Student: The target is the chaperone protein FocC from Enterobacteriaceae, with this sequence: MNKTFIAAATIVFFGHVTQSMAGVSIGGTRFIYHEQAKGVKVELRNTSQSAWLINTTVSSGGTWKGVTPSTQPAPFIATPPLFSLKPGRENSVRLLKTHANMPPDRESLFTLSIAAIPSGQAQANSVQIAVRSRMKLFYRPANLKGNPQEAYKQLRWEKSRGQARVSNPTPFYVTLVNLVVNGKKIDNPGMVAPFSTRSINGCATVNTCHLSWQSINDYGRILEKTERDISRK

The starting minibinder is: MLIIEAKFNDGEHSIFVILRLKNPDIELELIIRINRDSPELAKEFLELIKKNKDKIAEKFESDDFDEEEFLKEFLKF

Co-folded model of the target and the binder:
């Protein structure tokens, strides 16, 4: 309990990757809202000795590279949006889709935000900490072609103007993990949206550029490495 | 990868420091509220945090990061 790691605390629970934030366990690190679903349940457990005020919201898009920013209201509500989670207690938040027309041929991306806020009055010469976690929420239409777990293998790479260009021909978002371009690991490489193309720095000084990457599946697990060599034509 | 932002809340003699840490799927945001006895002391503390911004980021990102030790160091400013 006293060994709190703010960023790296990932706990696997019932086949799903979990996370801990200030002693509040969240039952997942990403969430899939299938078109036919009647909601998505987000499990929370307070393993700390303190009560926390839990605030949950959903917003459109995200701040990951390769994601188009959005200020539009997200067509989801969290219920309850705010509640007190006492020490040792479990509770859940249900995400419900409201009316919205989203593209039927591809995933749409949203940000699920959960904040654990200390309950109690601020005191002079004191330090208080609130922790907010922002996670990916994917809306997945029915009958999309392909397998979301295999989509990262279908990325197409080409060398263009001294950069590595990546195209995603699938209807699924691909999260890039451990991306290495010509021997250099790319920090925070982000995502490749469905049916989109983006550029990644690297390959400028070589004729043949070696690439390797991984991705994350629906359950938050890192998938096996895939490699490619790309050249000028 | 780590963004530090600090703001002074004049009405409550407090400083808000925001630390953001990203991995491929999660953006974690730590919002630290520091309360001081006077607005002058709070402003001095804010300037010290801004001056040491890079050192704070390095400590937060270190492999041996410990939240309790980090906060104790923070209060020594």
């Amino acid at each position: 309990m006293n060994k709190t790691f703010i960023a790296a605390a990932t706990i696997v629970f019932f086949g799903h990757v979990t996370q801990s934030m200030a002693g509040v366990s969240i039952g997942g690190t990403r969430f899939i809202y299938h078109e036919q679903a009647k909601g998505v349940k987000v499990e929370l457990r307070n393993t700390s000795q303190s009560a926390w005020l839990i605030n949950t919201t959903v917003s459109s898009g995200g701040t990951w590279k390769g994601v188009t920013p959005s200020t539009q209201p997200a067509p989801f509500i969290a219920t309850p949006p705010l509640f007190s989670l006492k020490p040792g207690r479990e509770n859940s938040v249900r995400l419900l889709k409201t009316h919205a027309n989203m593209p039927p041929d591809r995933e749409s991306l949203f940000t699920l935000s959960i904040a654990a806020i200390p309950s109690g009055q601020a005191q002079a010469n004191s330090v208080q900490i609130a922790v907010r976690s922002r996670m990916k929420l994917f809306y997945r239409p029915a009958n999309l072609k392909g397998n979301p777990q295999e989509a990262y293998k279908q990325l197409r790479w080409e060398k263009s103007r001294g950069q590595a260009r990546v195209s995603n021909p699938t209807p699924f978002y691909v999260t890039l993990v451990n991306l290495v371009v010509n021997g250099k690991k790319i920090d925070n490489p982000g995502m490749v949206a469905p049916f989109s193309t983006r550029s990644i720095n690297g390959c400028a000084t070589v004729n043949t550029c070696h690439l390797s990457w991984q991705s994350i599946n629906d359950y938050g697990r890192i998938l096996e490495k895939t490699e490619r060599d790309i050249s000028r034509k | 990868m780590l963004i530090i932002e600090a703001k002074f809340n004049d009405g409550e003699h407090s400083i808000f420091v925001i630390l953001r840490l990203k991995n491929p799927d999660i953006e974690l945001e730590l919002i630290i509220r520091i309360n001081r006895d006077s607005p002058e002391l709070a402003k001095e503390f804010l300037e010290l945090i801004k001056k040491n911004k890079d050192k704070i980021a390095e400590k937060f990102e270190s492999d041996d990061f410990d939240e309790e030790e980090f906060l104790k160091e923070f209060l020594k400013f």

Tutor: Every structure and binding effect we discuss is computed, not measured.

Student: With L21F, E68R and L71F, does the binder become less sticky?

Tutor: No, it is predicted to be about equally sticky, so the baseline stays. On the binder's second helix, F71 packs against target I129 where L71 met V127, apparently trading one hydrophobic contact for another. Binder position 21 loses its contact with target A7, and position 68 has no steady partner either way.

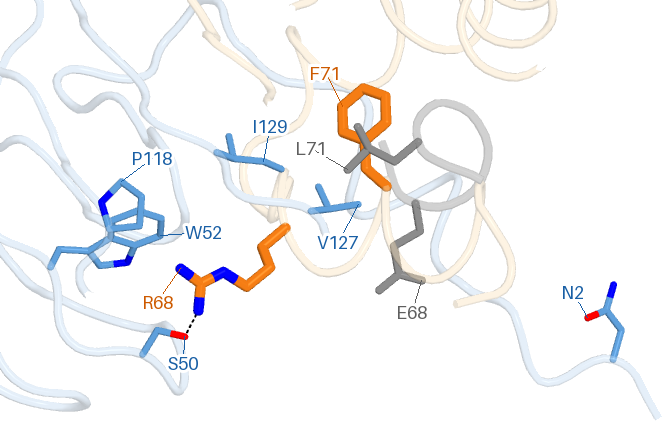
L71F and E68R near target V127 and I129, with old side chains gray, new ones orange and target residues blue. Only one of the repeated predictions is pictured each time, with dashes for its possible hydrogen bonds; the description keeps to bonds found in a majority of the models.

Student: Does D37N improve binding over the baseline?

Tutor: No, predicted binding is on a par, and we keep the baseline. This loop residue gives up its charge and its hydrogen bond to target N125, and the pose shifts. That bond seems dispensable.

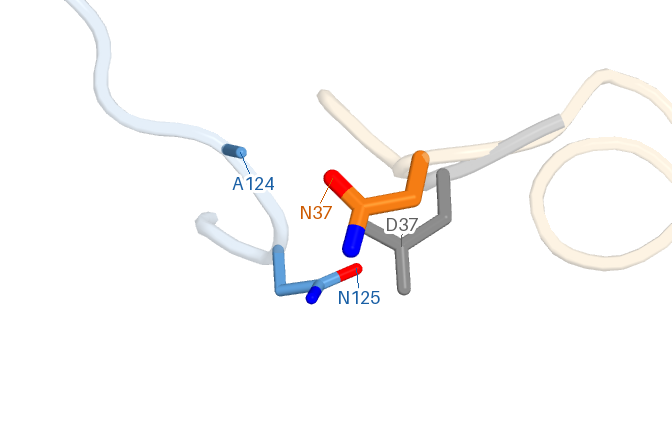
D37N beside target A124 and N125.

Student: How would I32L and D37E change engagement?

Tutor: They leave predicted engagement about unchanged, and neither is kept. L32, on the binder's third strand, packs against target V127 and I129, which isoleucine only grazed. The longer E37 still hydrogen-bonds to target N125. The extra packing brings no clear benefit.

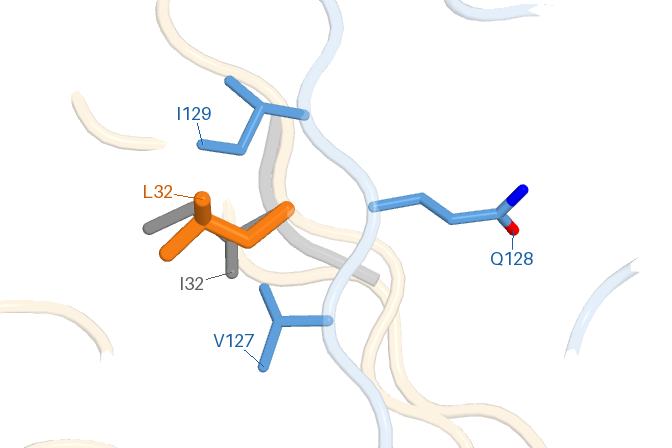
I32L beside target V127, Q128 and I129.

Student: Would E29T and L30H help or hurt?

Tutor: They are predicted to help, and both enter the baseline. They sit on the third strand, which pairs with a target strand. T29 keeps the backbone bonding to target R132 but loses glutamate's salt bridge to R134. H30 packs on target I129 and V131, where leucine met I6 and I129, and binder I32, I34 and E67 gain packing. Threonine suits strands and may help this one settle, but the two effects cannot be separated.

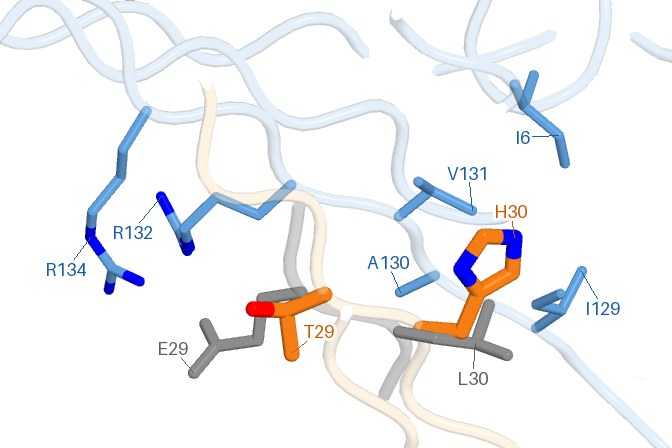
E29T and L30H near target I129, V131, R132 and R134.

Student: Do L21N and I34L make it less sticky?

Tutor: Yes, it is predicted to be less sticky, so both are dropped. Binder position 34 packs on target V127 either way, and position 21 has no steady target contact before or after. The contacts explain little; a polar asparagine might disturb the binder's own packing.

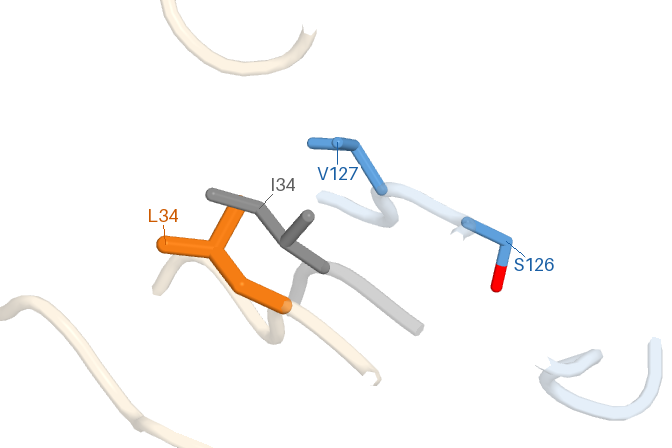
I34L beside target S126 and V127.

Student: Does binding improve with I31T, N35P and D37Q?

Tutor: Yes, predicted binding improves, and all three join the baseline. T31 retains the backbone pairing with target A130. P35 packs against the target's loop at N125 and S126, replacing asparagine's hydrogen bonds, while Q37 still bonds to N125. The pose shifts, bringing binder E67 against target M21 and binder F77 against V127. Proline's rigid ring may suit the strand's end, though the credit belongs to the group.

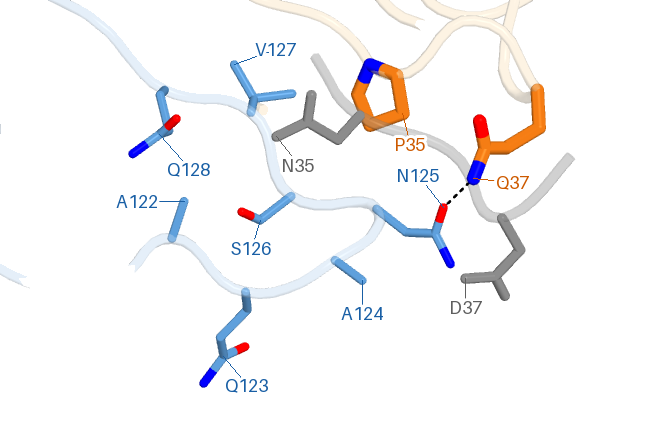
N35P and D37Q along the target loop containing N125, S126 and V127.

Student: What does S38M do to engagement?

Tutor: It strengthens predicted engagement and is carried forward. Serine had no steady contact from this binder loop, and methionine only brushes target N125. Elsewhere, binder I34 regains packing on target V127, and binder E67 hydrogen-bonds to target S20, so the benefit may be indirect.

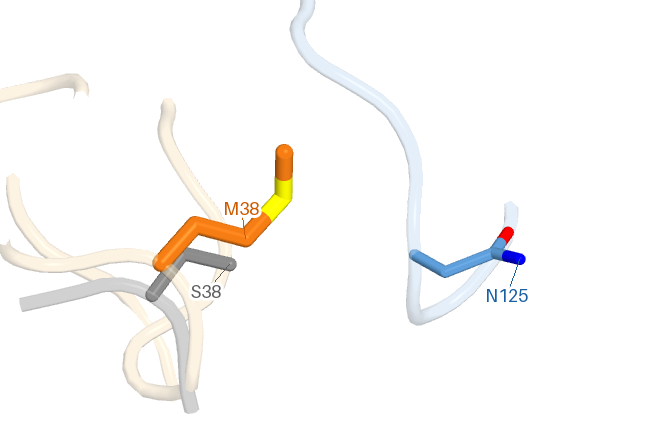
S38M near target N125.

Student: Does I26V help or hurt?

Tutor: Neither, really, in the predictions, so I26 stays. Both branched side chains pack on target T29 from the start of the binder's third strand. The extra carbon appears unnecessary.

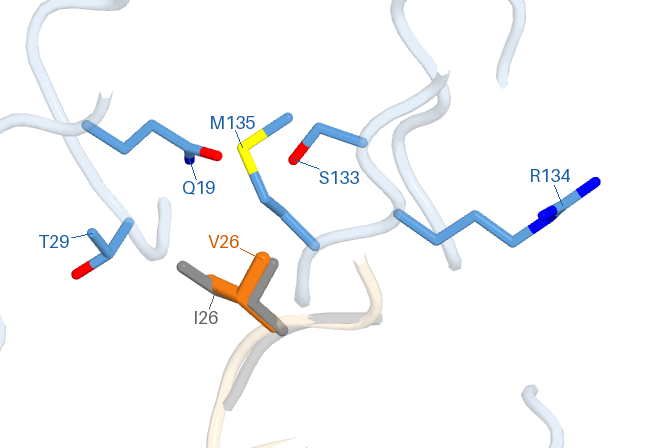
I26V near target T29 and M135.

Student: Is the binder less sticky with L28Q and F45Y?

Tutor: Yes, the prediction is less sticky, and the baseline stands. Binder L28 packs on target M21, V131 and S133. Glutamine hydrogen-bonds to S133 and the S20 backbone but leaves M21, and binder E67 loses its bonds to target S20 and M21. Position 45, on the binder's first helix, makes no steady target contact. A polar amide may fit this largely greasy patch poorly.

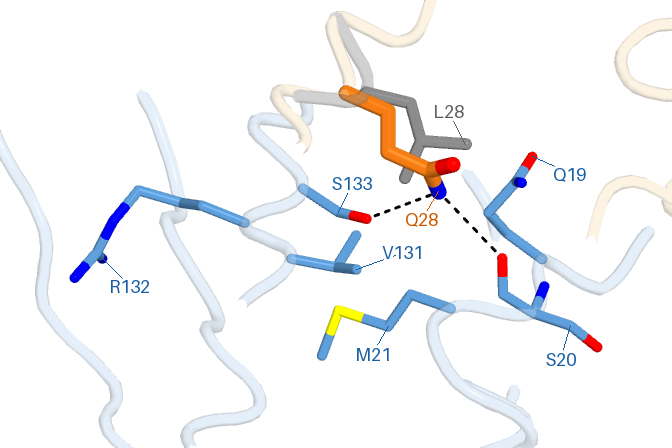
L28Q among target S20, M21, V131 and S133.

Student: Do P24A, I26V and L28Q together improve binding?

Tutor: No, predicted binding declines, and none is kept. Binder A24 holds the backbone bond to target K136 but loses proline's packing on V177. V26 adds contact with target M135. Q28 bonds to target S133 while leaving M21 and V131, and binder E27 loses its salt bridge to target R134. Since I26V alone is neutral, L28Q is again a suspect.

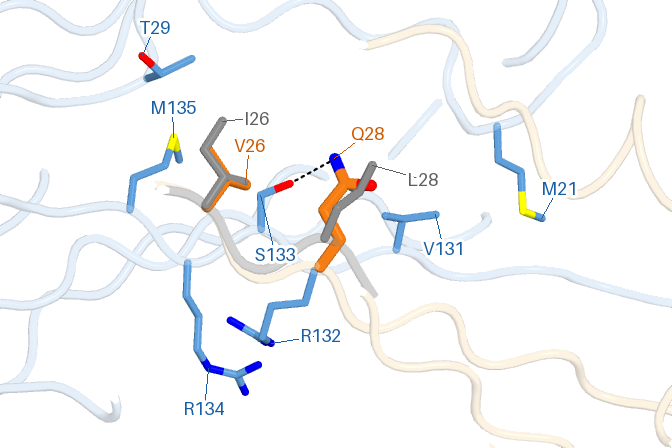
L28Q and I26V near target M21, T29, V131 and S133.

Student: How would I26T and P35E affect engagement?

Tutor: They greatly weaken predicted engagement, so we discard them. Binder T26 still meets target T29 and adds a hydrogen bond to Q19. E35 exchanges proline's packing for backbone bonds to target N125 and S126. The pose shifts, and binder E67 loses its bonds to target S20 and M21. The new bonds apparently fail to compensate, and either replacement could be responsible.

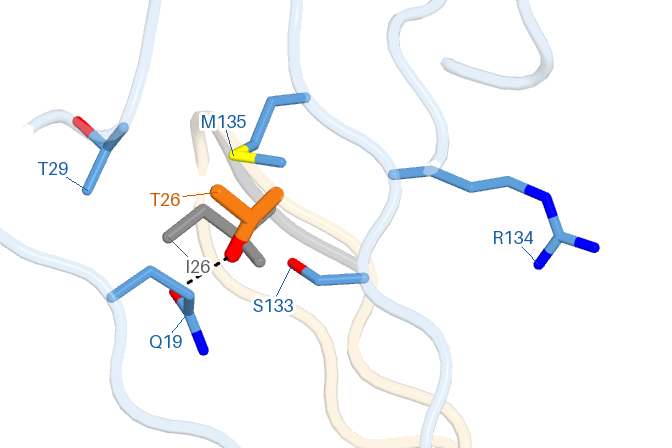
I26T near target Q19 and T29.

Student: Would P24A, F45Y and I56L help or hurt?

Tutor: Neither, by the prediction, and the baseline remains. Binder A24 leaves target V177 but makes backbone bonds to both K136 and W64, while binder K22 reaches target T63 and W64. These may offset the lost packing. On the first helix, Y45 just grazes target V127, and position 56 has no steady target contact.

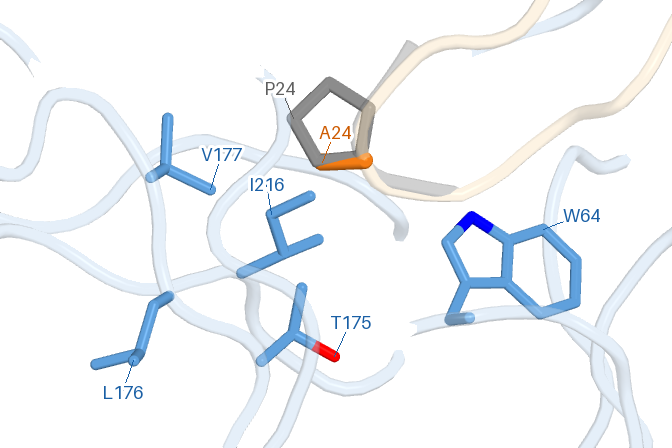
P24A near target W64 and V177.

Student: With P24A and R36P, does the binder lose stickiness?

Tutor: Yes, it is predicted to, so neither is adopted. A24 behaves as in the previous round, and binder position 36 has no steady target contact with either residue. However, binder L28 loses target M21 and V131, and binder E67 loses its bond to target S20. A second proline directly after P35 may constrain the binder's loop unfavorably.

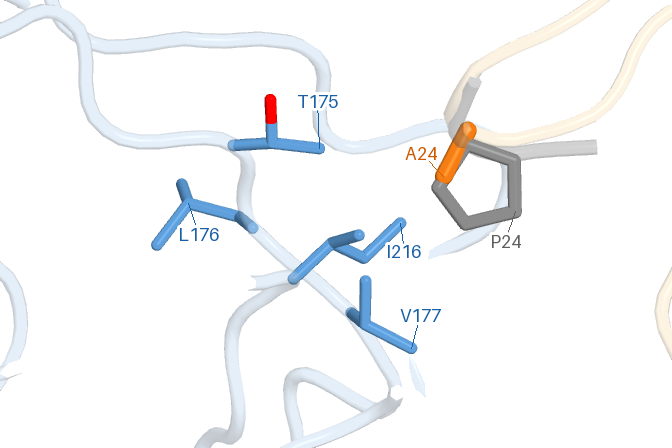
P24A near target T175, V177 and I216.

Student: Is binding better with E27Q, L28Q and L46Y?

Tutor: No, predicted binding falls sharply, and the baseline holds. Binder Q27 keeps its backbone pairing with target R134, but without the charge it loses the salt bridge and contacts T63 and W64 instead. Q28 again trades hydrophobic packing for hydrogen bonds, and position 46 makes no steady target contact. The pose shifts, pulling binder P24 from target K136 and V177. Losing the charge may compound the cost of losing leucine.

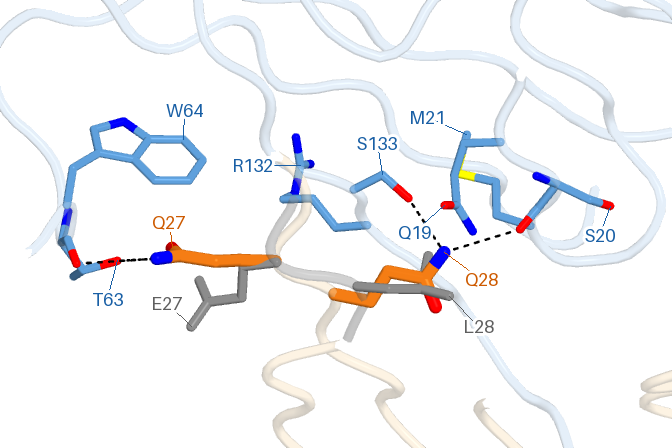
E27Q and L28Q near target S20, T63, W64 and S133.

Student: How does engagement change with E27A and F77I?

Tutor: It weakens greatly in the prediction, so both are set aside. Binder A27 preserves the backbone pairing with target R134 but cannot form the salt bridge. At the binder's tip, I77 packs on target I129 as phenylalanine did. Both replacements of E27 accompany large declines, which suggests its charge matters, although neither is tested alone.

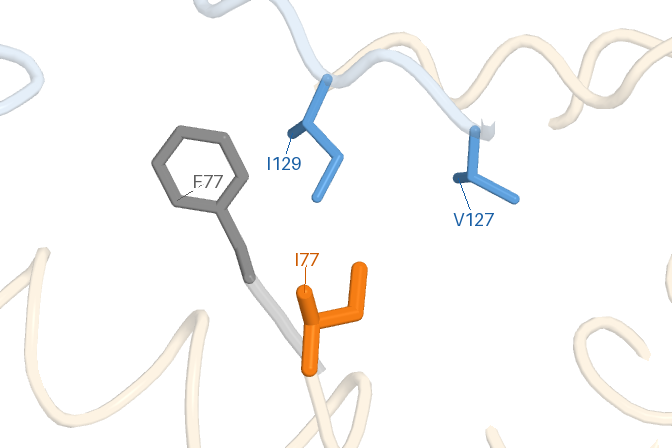
F77I near target V127 and I129, with the old binder laid onto the new pose.

Student: Do D25W and L41N help or hurt?

Tutor: They are predicted to hurt and are not kept. Binder D25, in the loop before the third strand, forms salt bridges with target R30 and K136. Tryptophan gives these up, packing on target T29, I216, G220 and I222. Binder position 41 loses a faint contact with target V127. Bulk seems a poor substitute for charge here, though L41N may contribute.

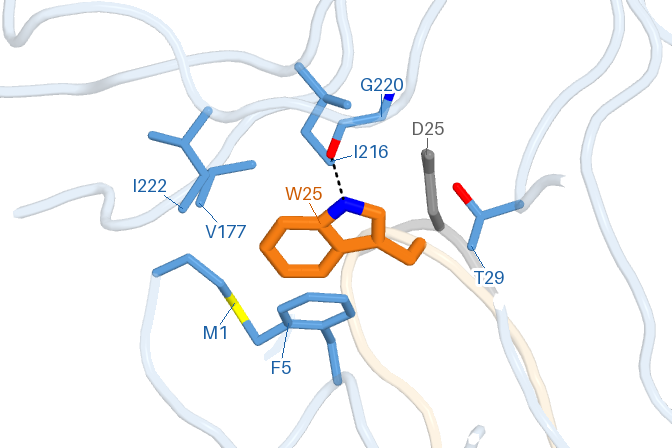
D25W among target T29, I216, G220 and I222.

Student: Do D25G, E67H and L75K leave the binder less sticky?

Tutor: Yes, much less sticky by the prediction, so the baseline stays. Binder G25 has no side chain for the salt bridges. H67 packs on target M21 and V131 and keeps a bond to the A22 backbone, but loses glutamate's bonds to S20 and M21. K75 loses leucine's slight contact with target I129, and the pose shifts. With several contacts gone together, no single replacement takes the blame.

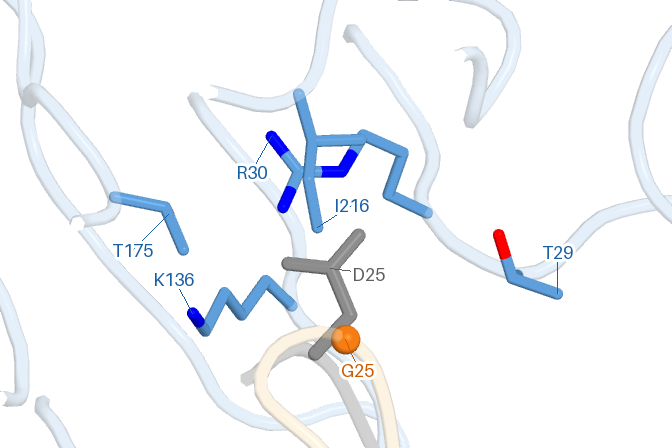
D25G near target R30, K136 and I216.

Student: Which design is best overall?

Tutor: The one carrying E29T, L30H, I31T, N35P, D37Q and S38M. It is predicted to bind far better than the start, with a confidently modelled interface: MLIIEAKFNDGEHSIFVILRLKNPDIELTHTIRIPRQMPELAKEFLELIKKNKDKIAEKFESDDFDEEEFLKEFLKF

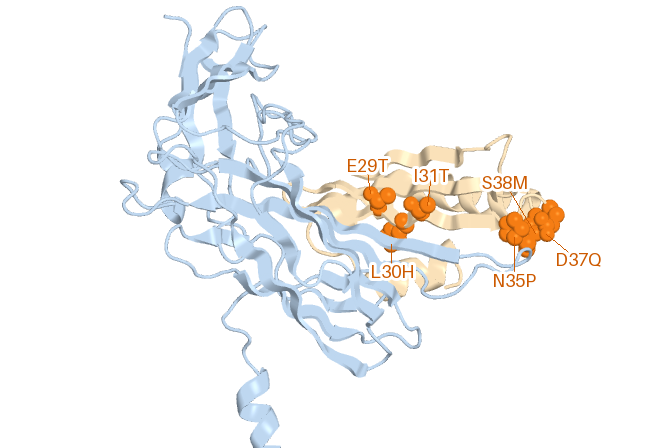
The final complex, with the target pale blue, the binder pale orange and side chains that differ from the start as orange spheres.

Student: What does this target want from a binder?

Tutor: The predictions favor a strand whose backbone at binder positions 27, 29, 31 and 33 pairs with target R134, R132, A130 and Q128. At one end, they favor acidic side chains: binder D25 for target R30 and K136, and binder E27 for target R134. Binder E67 adds hydrogen bonds around target S20 to A22.

Hydrophobic packing comes from binder L28 against target M21 and V131, binder I32 and F77 against target I129, and binder I34 against target V127. Position 26 accepts isoleucine or valine. The favored strand also has threonines at 29 and 31, histidine at 30 and proline at 35, all introduced in groups, while methionine at 38 is predicted to help by itself.

The predictions argue against removing the charges at 25 and 27 or putting glutamine at 28, though that evidence comes from combined replacements. Avoid trading those salt bridges or that packing merely for more hydrogen bonds.